# Nanobody substitutions at the surface of YtxJ

This site on the bacillithiol system protein YtxJ, from Bacteroidota, poses a mixed chemical problem. A helix bearing greasy side chains lies beside polar loops rich in acids and histidines, and a binder that covers both displaces water from very different kinds of surface.

Target sequence: MNWKNITSVTQLDDIIADNQVHAIFKHSTRCPVSSMAKRSLEFNEDLLPEGASIFYLDLIAHRDVSNAIAEKWNIRHESPQVLVIKGTEALYNASHENIDMADIAKFFSS

Starting nanobody: EVQLVESGGGLVQPGGSLRLSCAASGFTSSRAVMGWFRQAPGQEREFVAAILLRYGVTDYSDSAEGRFTISRDNAKNTVYLQMNSLKPEDTGVYFCARLIASNGGGWDYVWGQGTQVTVSS

Predicted structure:
Amino acid sequence: MNWKNITSVTQLDDIIADNQVHAIFKHSTRCPVSSMAKRSLEFNEDLLPEGASIFYLDLIAHRDVSNAIAEKWNIRHESPQVLVIKGTEALYNASHENIDMADIAKFFSS
Amino acid sequence: EVQLVESGGGLVQPGGSLRLSCAASGFTSSRAVMGWFRQAPGQEREFVAAILLRYGVTDYSDSAEGRFTISRDNAKNTVYLQMNSLKPEDTGVYFCARLIASNGGGWDYVWGQGTQVTVSS
Repeated sequence: MNWKNITSVTQLDDIIADNQVHAIFKHSTRCPVSSMAKRSLEFNEDLLPEGASIFYLDLIAHRDVSNAIAEKWNIRHESPQVLVIKGTEALYNASHENIDMADIAKFFSS
Repeated sequence: EVQLVESGGGLVQPGGSLRLSCAASGFTSSRAVMGWFRQAPGQEREFVAAILLRYGVTDYSDSAEGRFTISRDNAKNTVYLQMNSLKPEDTGVYFCARLIASNGGGWDYVWGQGTQVTVSS
């Protein structure tokens, strides 16, 4: 899995400006269910197009970034959570046991 | 409603093996995370292993890794814990659980009744 860490709010501005389809995974490092969601995404990485990556946010370390994500895309925070976005538009989100690469990868197909 | 029924516990000598089973009913989602926890007398329940039913992805505590294997048979709605190289320290009541994430980084559980494992000469 090609994870790209988000550690600051300003990185969100770069993601918006890129204006391509991206996924953001918000991970709670203390939660076994969140760890299993992360492992599940990794297990199914082949569903993504070659070279695709998912942004990764450590929720425990970066509450400010998590708050900013909820604000910028108008999606209520949950933990764990995945969002699929393009620019300022939220295309999809899922939380907890509903996080599944099969539902996310559809947005990355050409 | 979810119901979990454990079986397979018993008395075994150090170095021995046991296979625990957890039959689940009332599940509507293959996306569930299931786990095994254990509790020794006077202690809190501790995490042993977890499995994501849909893909069979697993996680283990440090004490379980290398000796215990969690697995599932989705056709039977059953989760297993194969315990090898058992030690007296493994003695306790073993609980099957469905793990549910909560906001704030914690989790909640639906518990089974437990099955006793005793490792003793």

Every structure and effect here is computed, and none is measured. Numbering runs sequentially along each chain, not by an antibody scheme. Each variant is compared with the parent sequence, the best design so far.

## Arg98→Tyr + Gly105→His

This CDR3 pair is predicted to weaken binding. Arg98 forms a salt bridge with target Glu97, whereas neither new residue holds a steady contact. Binder Arg31 also loses its hydrogen bond to the target's Asn98 backbone. The lost charge pair is a plausible cause, though the substitutions are not separated.

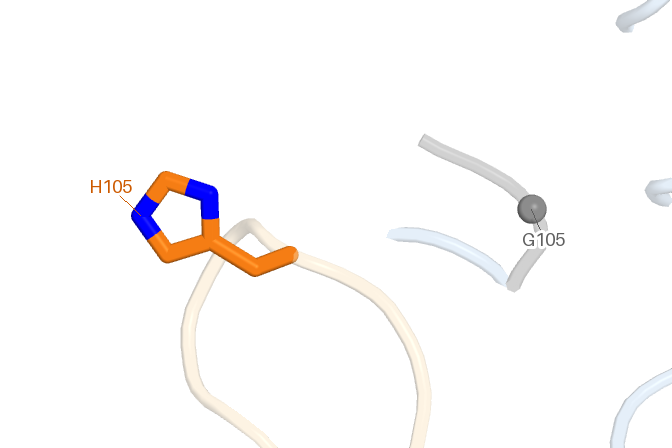
Gly105→His, with the old binder laid onto the new pose: the old residue is gray, the new orange, and target residues, blue elsewhere, are too distant to draw. In every panel, a dashed line is a polar contact in that particular model; the discussion ignores those that don't recur across predictions.

## Leu52→Thr

Threonine at this CDR2 position is predicted to weaken binding. Leucine only grazes target Met36 and Ser40. Threonine and binder Ala50 both settle against Met36, but binder Val57 loses it, apparently a poor exchange.

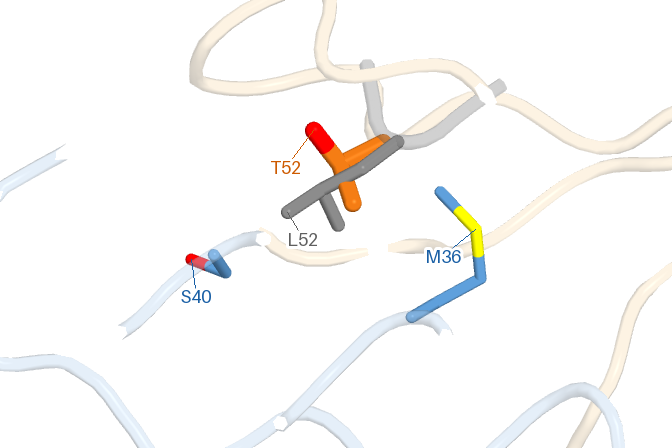
Leu52→Thr beside target Met36 and Ser40.

## Asn103→Asp

Predicted binding is essentially unchanged. This CDR3 asparagine brushes target Glu78, and aspartate puts a like charge nearby with little apparent penalty. The parent stays.

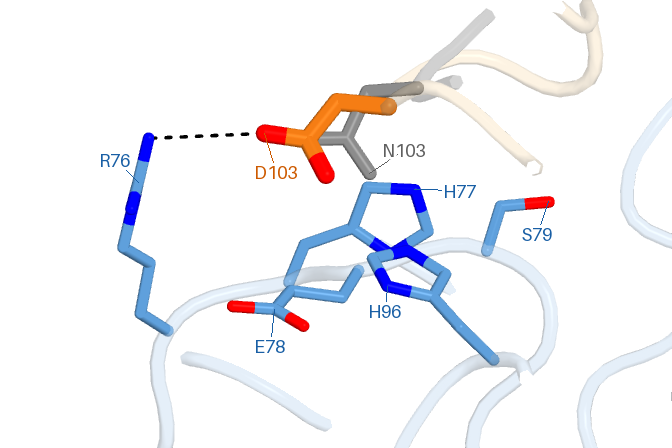
Asn103→Asp near target His77, Glu78, Ser79 and His96.

## Tyr55→His

This CDR2 substitution is predicted to weaken binding greatly. Tyrosine lies against target Phe43, Asn44 and Asp100 and hydrogen-bonds to the last two. The variant cannot be placed reliably, perhaps because the smaller ring cannot supply both the packing and the hydroxyl's reach.

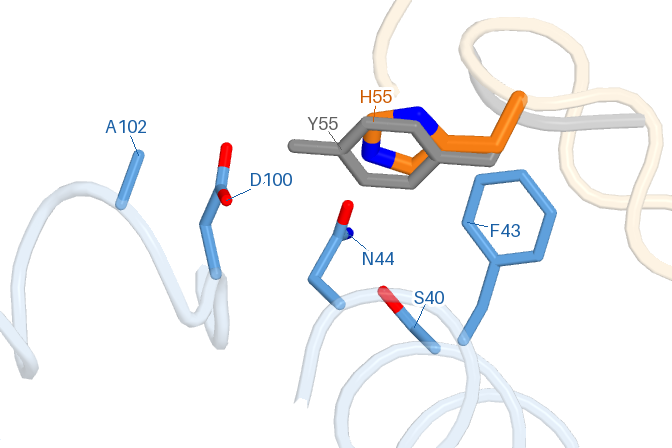
Tyr55→His with target Phe43, Asn44 and Asp100.

## Arg31→His + Thr58→Leu

Together, these are predicted to weaken binding. In CDR1, histidine still touches target Glu97, but a hydrogen bond to Asp100 replaces arginine's salt bridges to target Asp100 and Asp103 and its bond to the Asn98 backbone. CDR2 position 58 stays marginal, so lost charge is the likelier explanation.

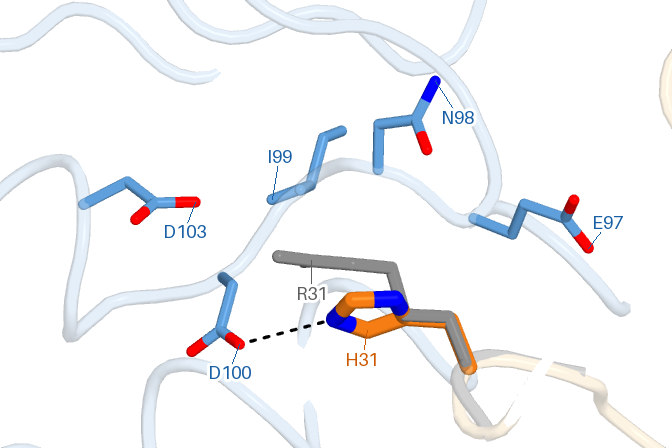
Arg31→His with target Glu97, Asn98, Asp100 and Asp103.

## Ala101→Thr + Gly105→Lys

These CDR3 substitutions leave predicted binding about level and are not kept. Position 101 retains target His96 and trades target Val33 for Glu97, while Lys105 finds no lasting partner. Binder Trp107 gains packing as Arg31 loses some, so the shifts may cancel.

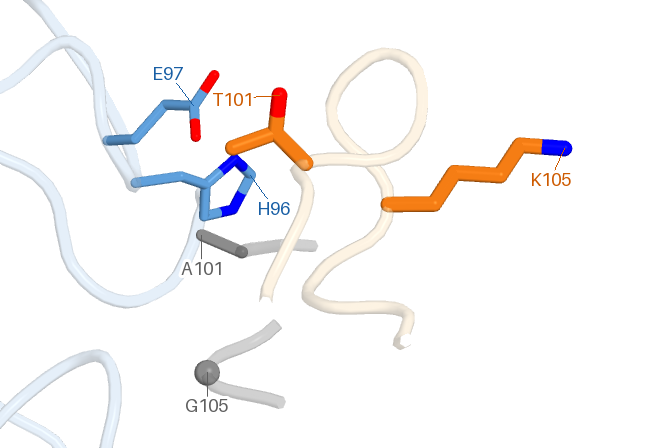
Ala101→Thr + Gly105→Lys near target His96 and Glu97, with the old binder laid onto the new pose.

## Ser29→Gly + Val57→Ala

The pair is predicted to weaken binding sharply, and no dependable bound arrangement emerges. In the parent, CDR2 Val57 rests on target Met36, Arg39 and Phe43, while CDR1 Ser29 hardly reaches Glu97. Alanine probably underfills the helix patch, although glycine could also loosen CDR1.

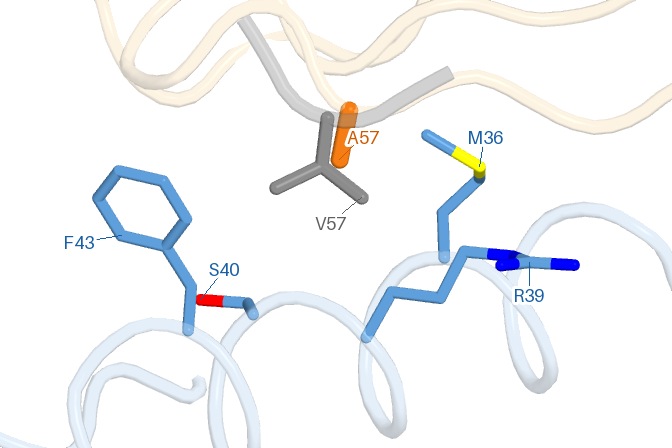
Val57→Ala with target Met36, Arg39 and Phe43.

## Ile51→Phe

A ring at this CDR2 position is predicted to weaken binding. Both residues merely skim target Met36, and binder Trp107 gains contact with target Val33. The contacts do not explain the loss.

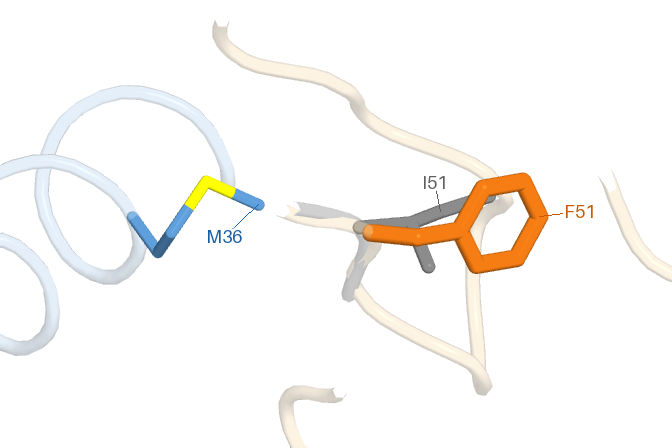
Ile51→Phe near target Met36.

## Gly104→Asp

This CDR3 substitution is predicted to strengthen binding greatly, and the variant becomes the parent sequence. Glycine has no stable contact, whereas Asp104 makes a backbone hydrogen bond with target Arg63. Neighbouring binder Asn103 now hydrogen-bonds to target His77 and His96 and leans on Glu78.

Aspartate is less flexible than glycine and may favor a loop shape that fits this polar surface. The gains seem to outweigh binder Arg31 losing its bond to Asn98 and Val57 slipping off Met36.

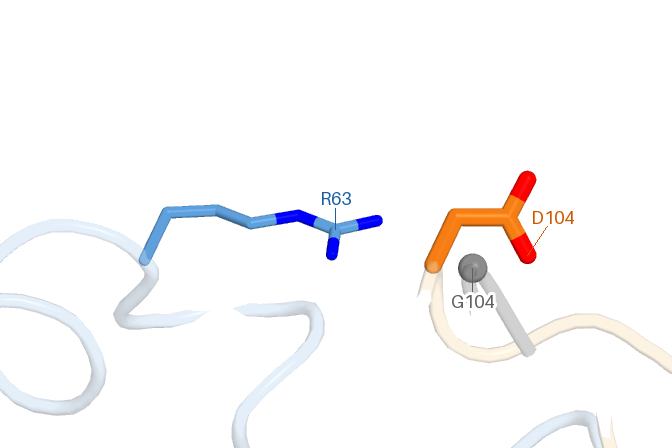
Gly104→Asp beside target Arg63.

## Ser29→Lys + Gly105→Thr

This combination is predicted to weaken binding severely. Lys29 gains a salt bridge to target Glu97, but Thr105 loses the backbone hydrogen bond that glycine now makes with target Ser28. Binder Asn103 releases His77 and Glu78, and Arg31 loses its Asp100 bridge. A branched residue may distort CDR3, though lysine could share the blame.

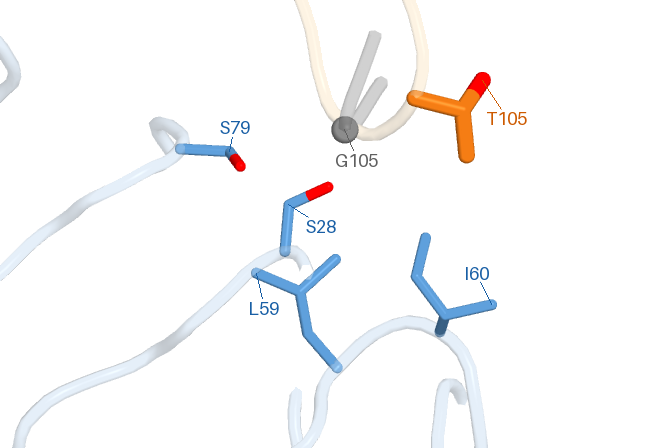
Gly105→Thr among target Ser28, Leu59, Ile60 and Ser79.

## Leu99→Ile + Ser102→Arg

These CDR3 substitutions are predicted to strengthen binding, and both carry forward. Isoleucine keeps leucine's contact with target Pro32 and adds target Val33, while binder Leu52 closes onto Met36. Arg102, like serine, scarcely meets target Ser79. Better hydrophobic packing is a reasonable reading, but neither change is tested alone.

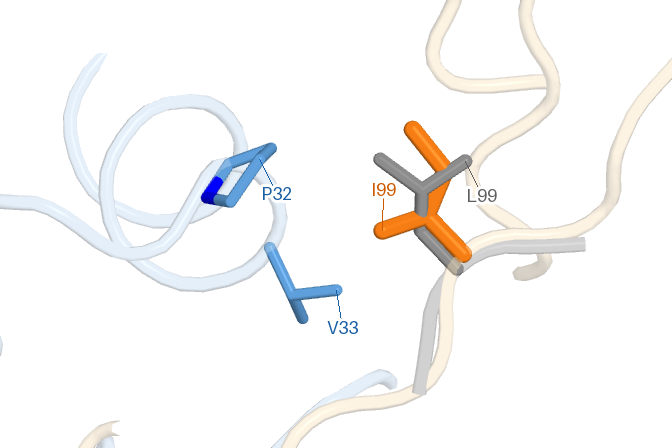
Leu99→Ile with target Pro32 and Val33.

## Asp59→Gln + Trp107→Ala

The pair is predicted to strengthen binding and joins the parent sequence. In CDR2, Gln59 stays against target Arg39 without aspartate's salt bridge. In CDR3, tryptophan's packing against target Arg30, Cys31 and Pro32 dwindles to a light touch. These losses leave the improvement unexplained.

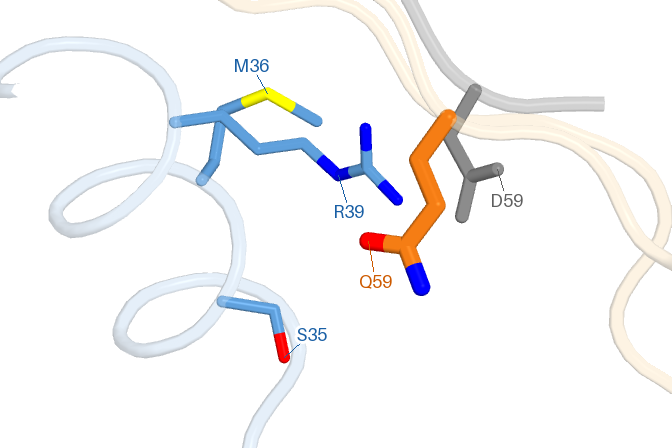
Asp59→Gln with target Ser35, Met36 and Arg39.

## Gln59→Asp + Ile100→Tyr

Predicted binding hardly moves, so the parent stands. Aspartate restores the bridge to target Arg39 and touches Met36, which binder Val57 leaves. CDR3 position 100 remains at the fringe of target Val33. Unless tyrosine masks a gain, this salt bridge seems to add little.

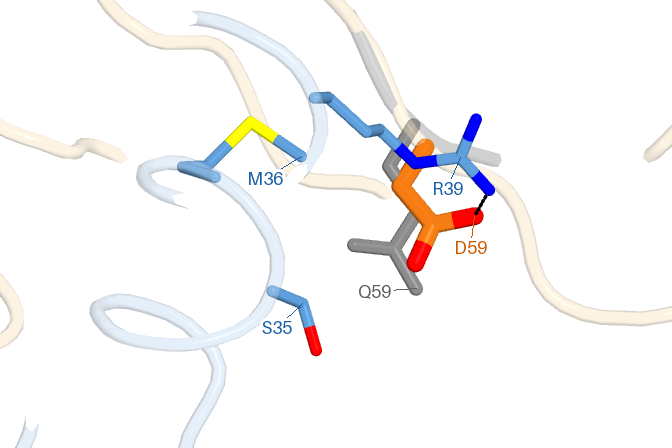
Gln59→Asp with target Ser35, Met36 and Arg39.

## Val57→Trp + Ala101→Phe

Enlarging both residues is predicted to weaken binding drastically, leaving no trustworthy pose. Val57 already sits against target Met36, Arg39 and Phe43, and Ala101 against target Val33 and His96. One or both spots probably lack room for a ring.

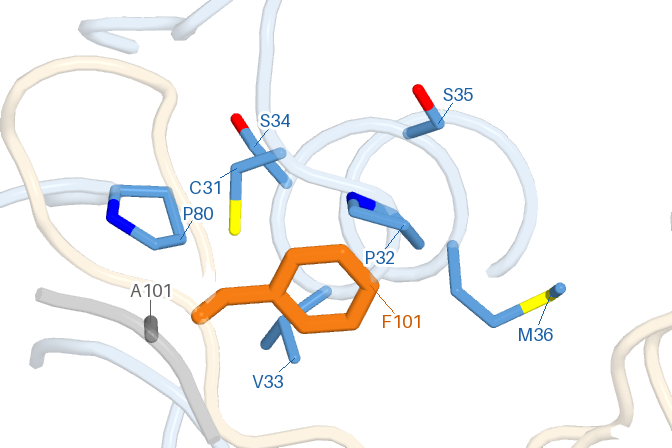
Ala101→Phe near target Pro32, Val33 and Met36, with the variant laid onto the parent's pose.

## Arg31→Tyr + Arg54→Asn

Replacing these arginines is predicted to weaken binding. Both salt bridges to target Asp100 disappear, as does binder Arg98's bridge to Glu97. Binder Tyr55 and Val57 also leave Phe43. New CDR2 contacts with target Arg39 and Ser40 apparently cannot offset this, suggesting that the acidic loop needs positive partners.

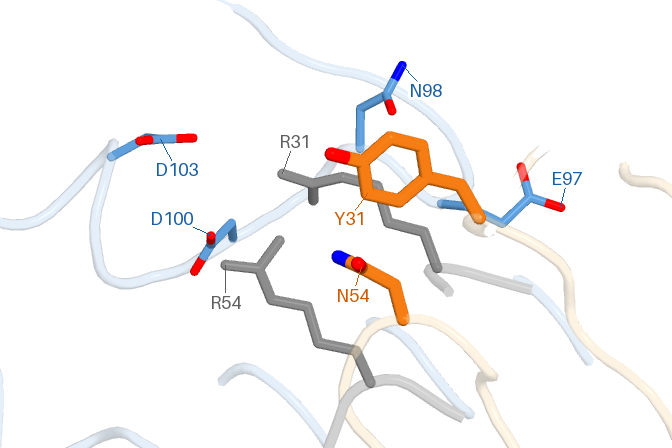
Arg31→Tyr + Arg54→Asn with target Glu97, Asn98, Asp100 and Asp103.

## Ile100→Tyr + Asn103→Asp

This variant is predicted to bind much like its parent and is set aside. Tyr100, like isoleucine, only grazes target Val33. Binder Asp103 preserves asparagine's hydrogen bonds to target His77, Ser79 and His96, which may make the like charge of Glu78 tolerable.

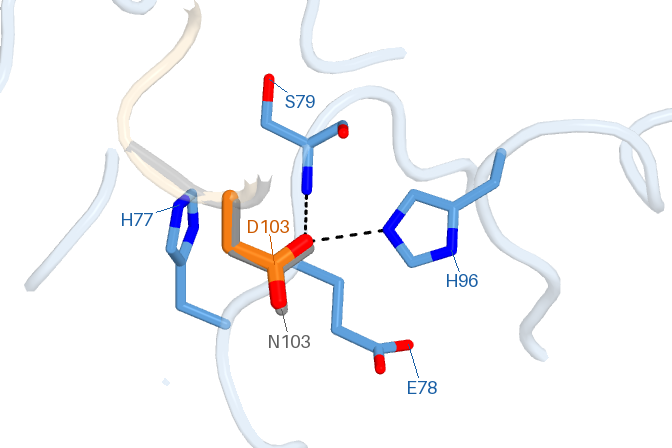
Asn103→Asp among target His77, Glu78, Ser79 and His96.

## Leu52→Val + Gln59→Val

Valines at these CDR2 positions are predicted to weaken binding greatly. Val52 still meets target Met36, and Val59 keeps Arg39 while adding Met36, so the contacts offer no clear cause. Threonine also fares poorly at 52, hinting that branching next to the backbone is unwelcome there.

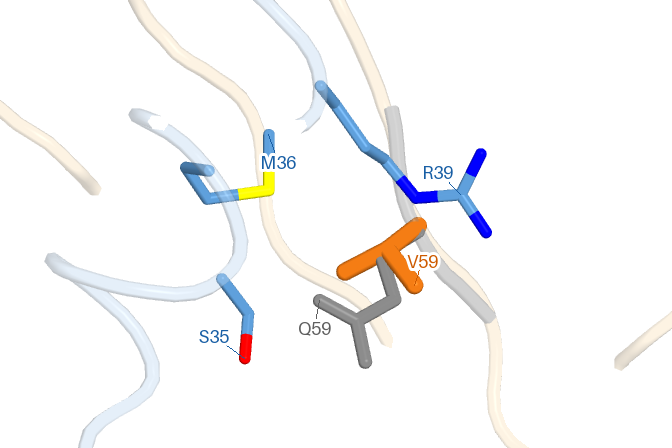
Gln59→Val with target Ser35, Met36 and Arg39.

## The resulting design

The best design carries Asp59→Gln + Leu99→Ile + Ser102→Arg + Gly104→Asp + Trp107→Ala. It has a confidently modelled interface and is predicted to bind far more strongly than the start.

Final sequence: EVQLVESGGGLVQPGGSLRLSCAASGFTSSRAVMGWFRQAPGQEREFVAAILLRYGVTQYSDSAEGRFTISRDNAKNTVYLQMNSLKPEDTGVYFCARIIARNDGGADYVWGQGTQVTVSS

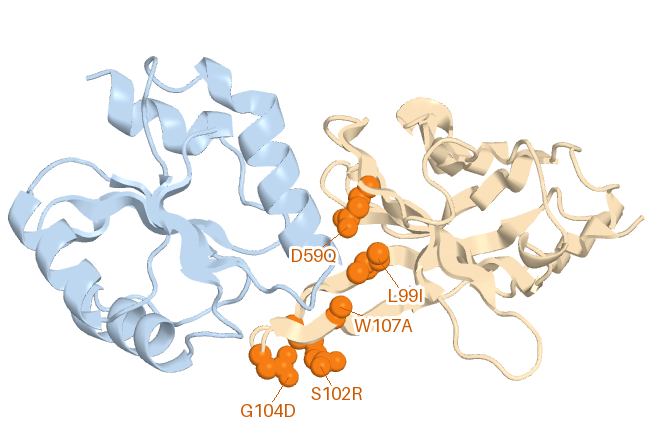
The final complex, with the target pale blue, the binder pale orange and side chains that differ from the start as orange spheres.

## What YtxJ wants from a binder

At the target's acidic loop, the predictions favor positive charge: binder Arg31 and Arg54 facing Asp100, and Arg98 facing Glu97. Binder Tyr55 links that loop to the helix, covering target Phe43 while hydrogen-bonding to Asp100.

Along the helix, they favor nonpolar side chains of modest size: binder Val33, Leu52, Val57, Ile99 and Ala101. At the polar surface nearby, they favor Asp104, flanked by asparagine or aspartate at 103 and glycine at 105, a stretch that engages largely through backbone hydrogen bonds. Neither a salt bridge from binder position 59 nor a large ring at 107 appears necessary.

The predictions argue against histidine at binder position 55, threonine at 52 and phenylalanine at 51. With less certainty, because the substitutions come in pairs, they also disfavor removing the bridging arginines, greatly resizing Val57, and placing a ring at 101, threonine at 105 or valines at 52 and 59.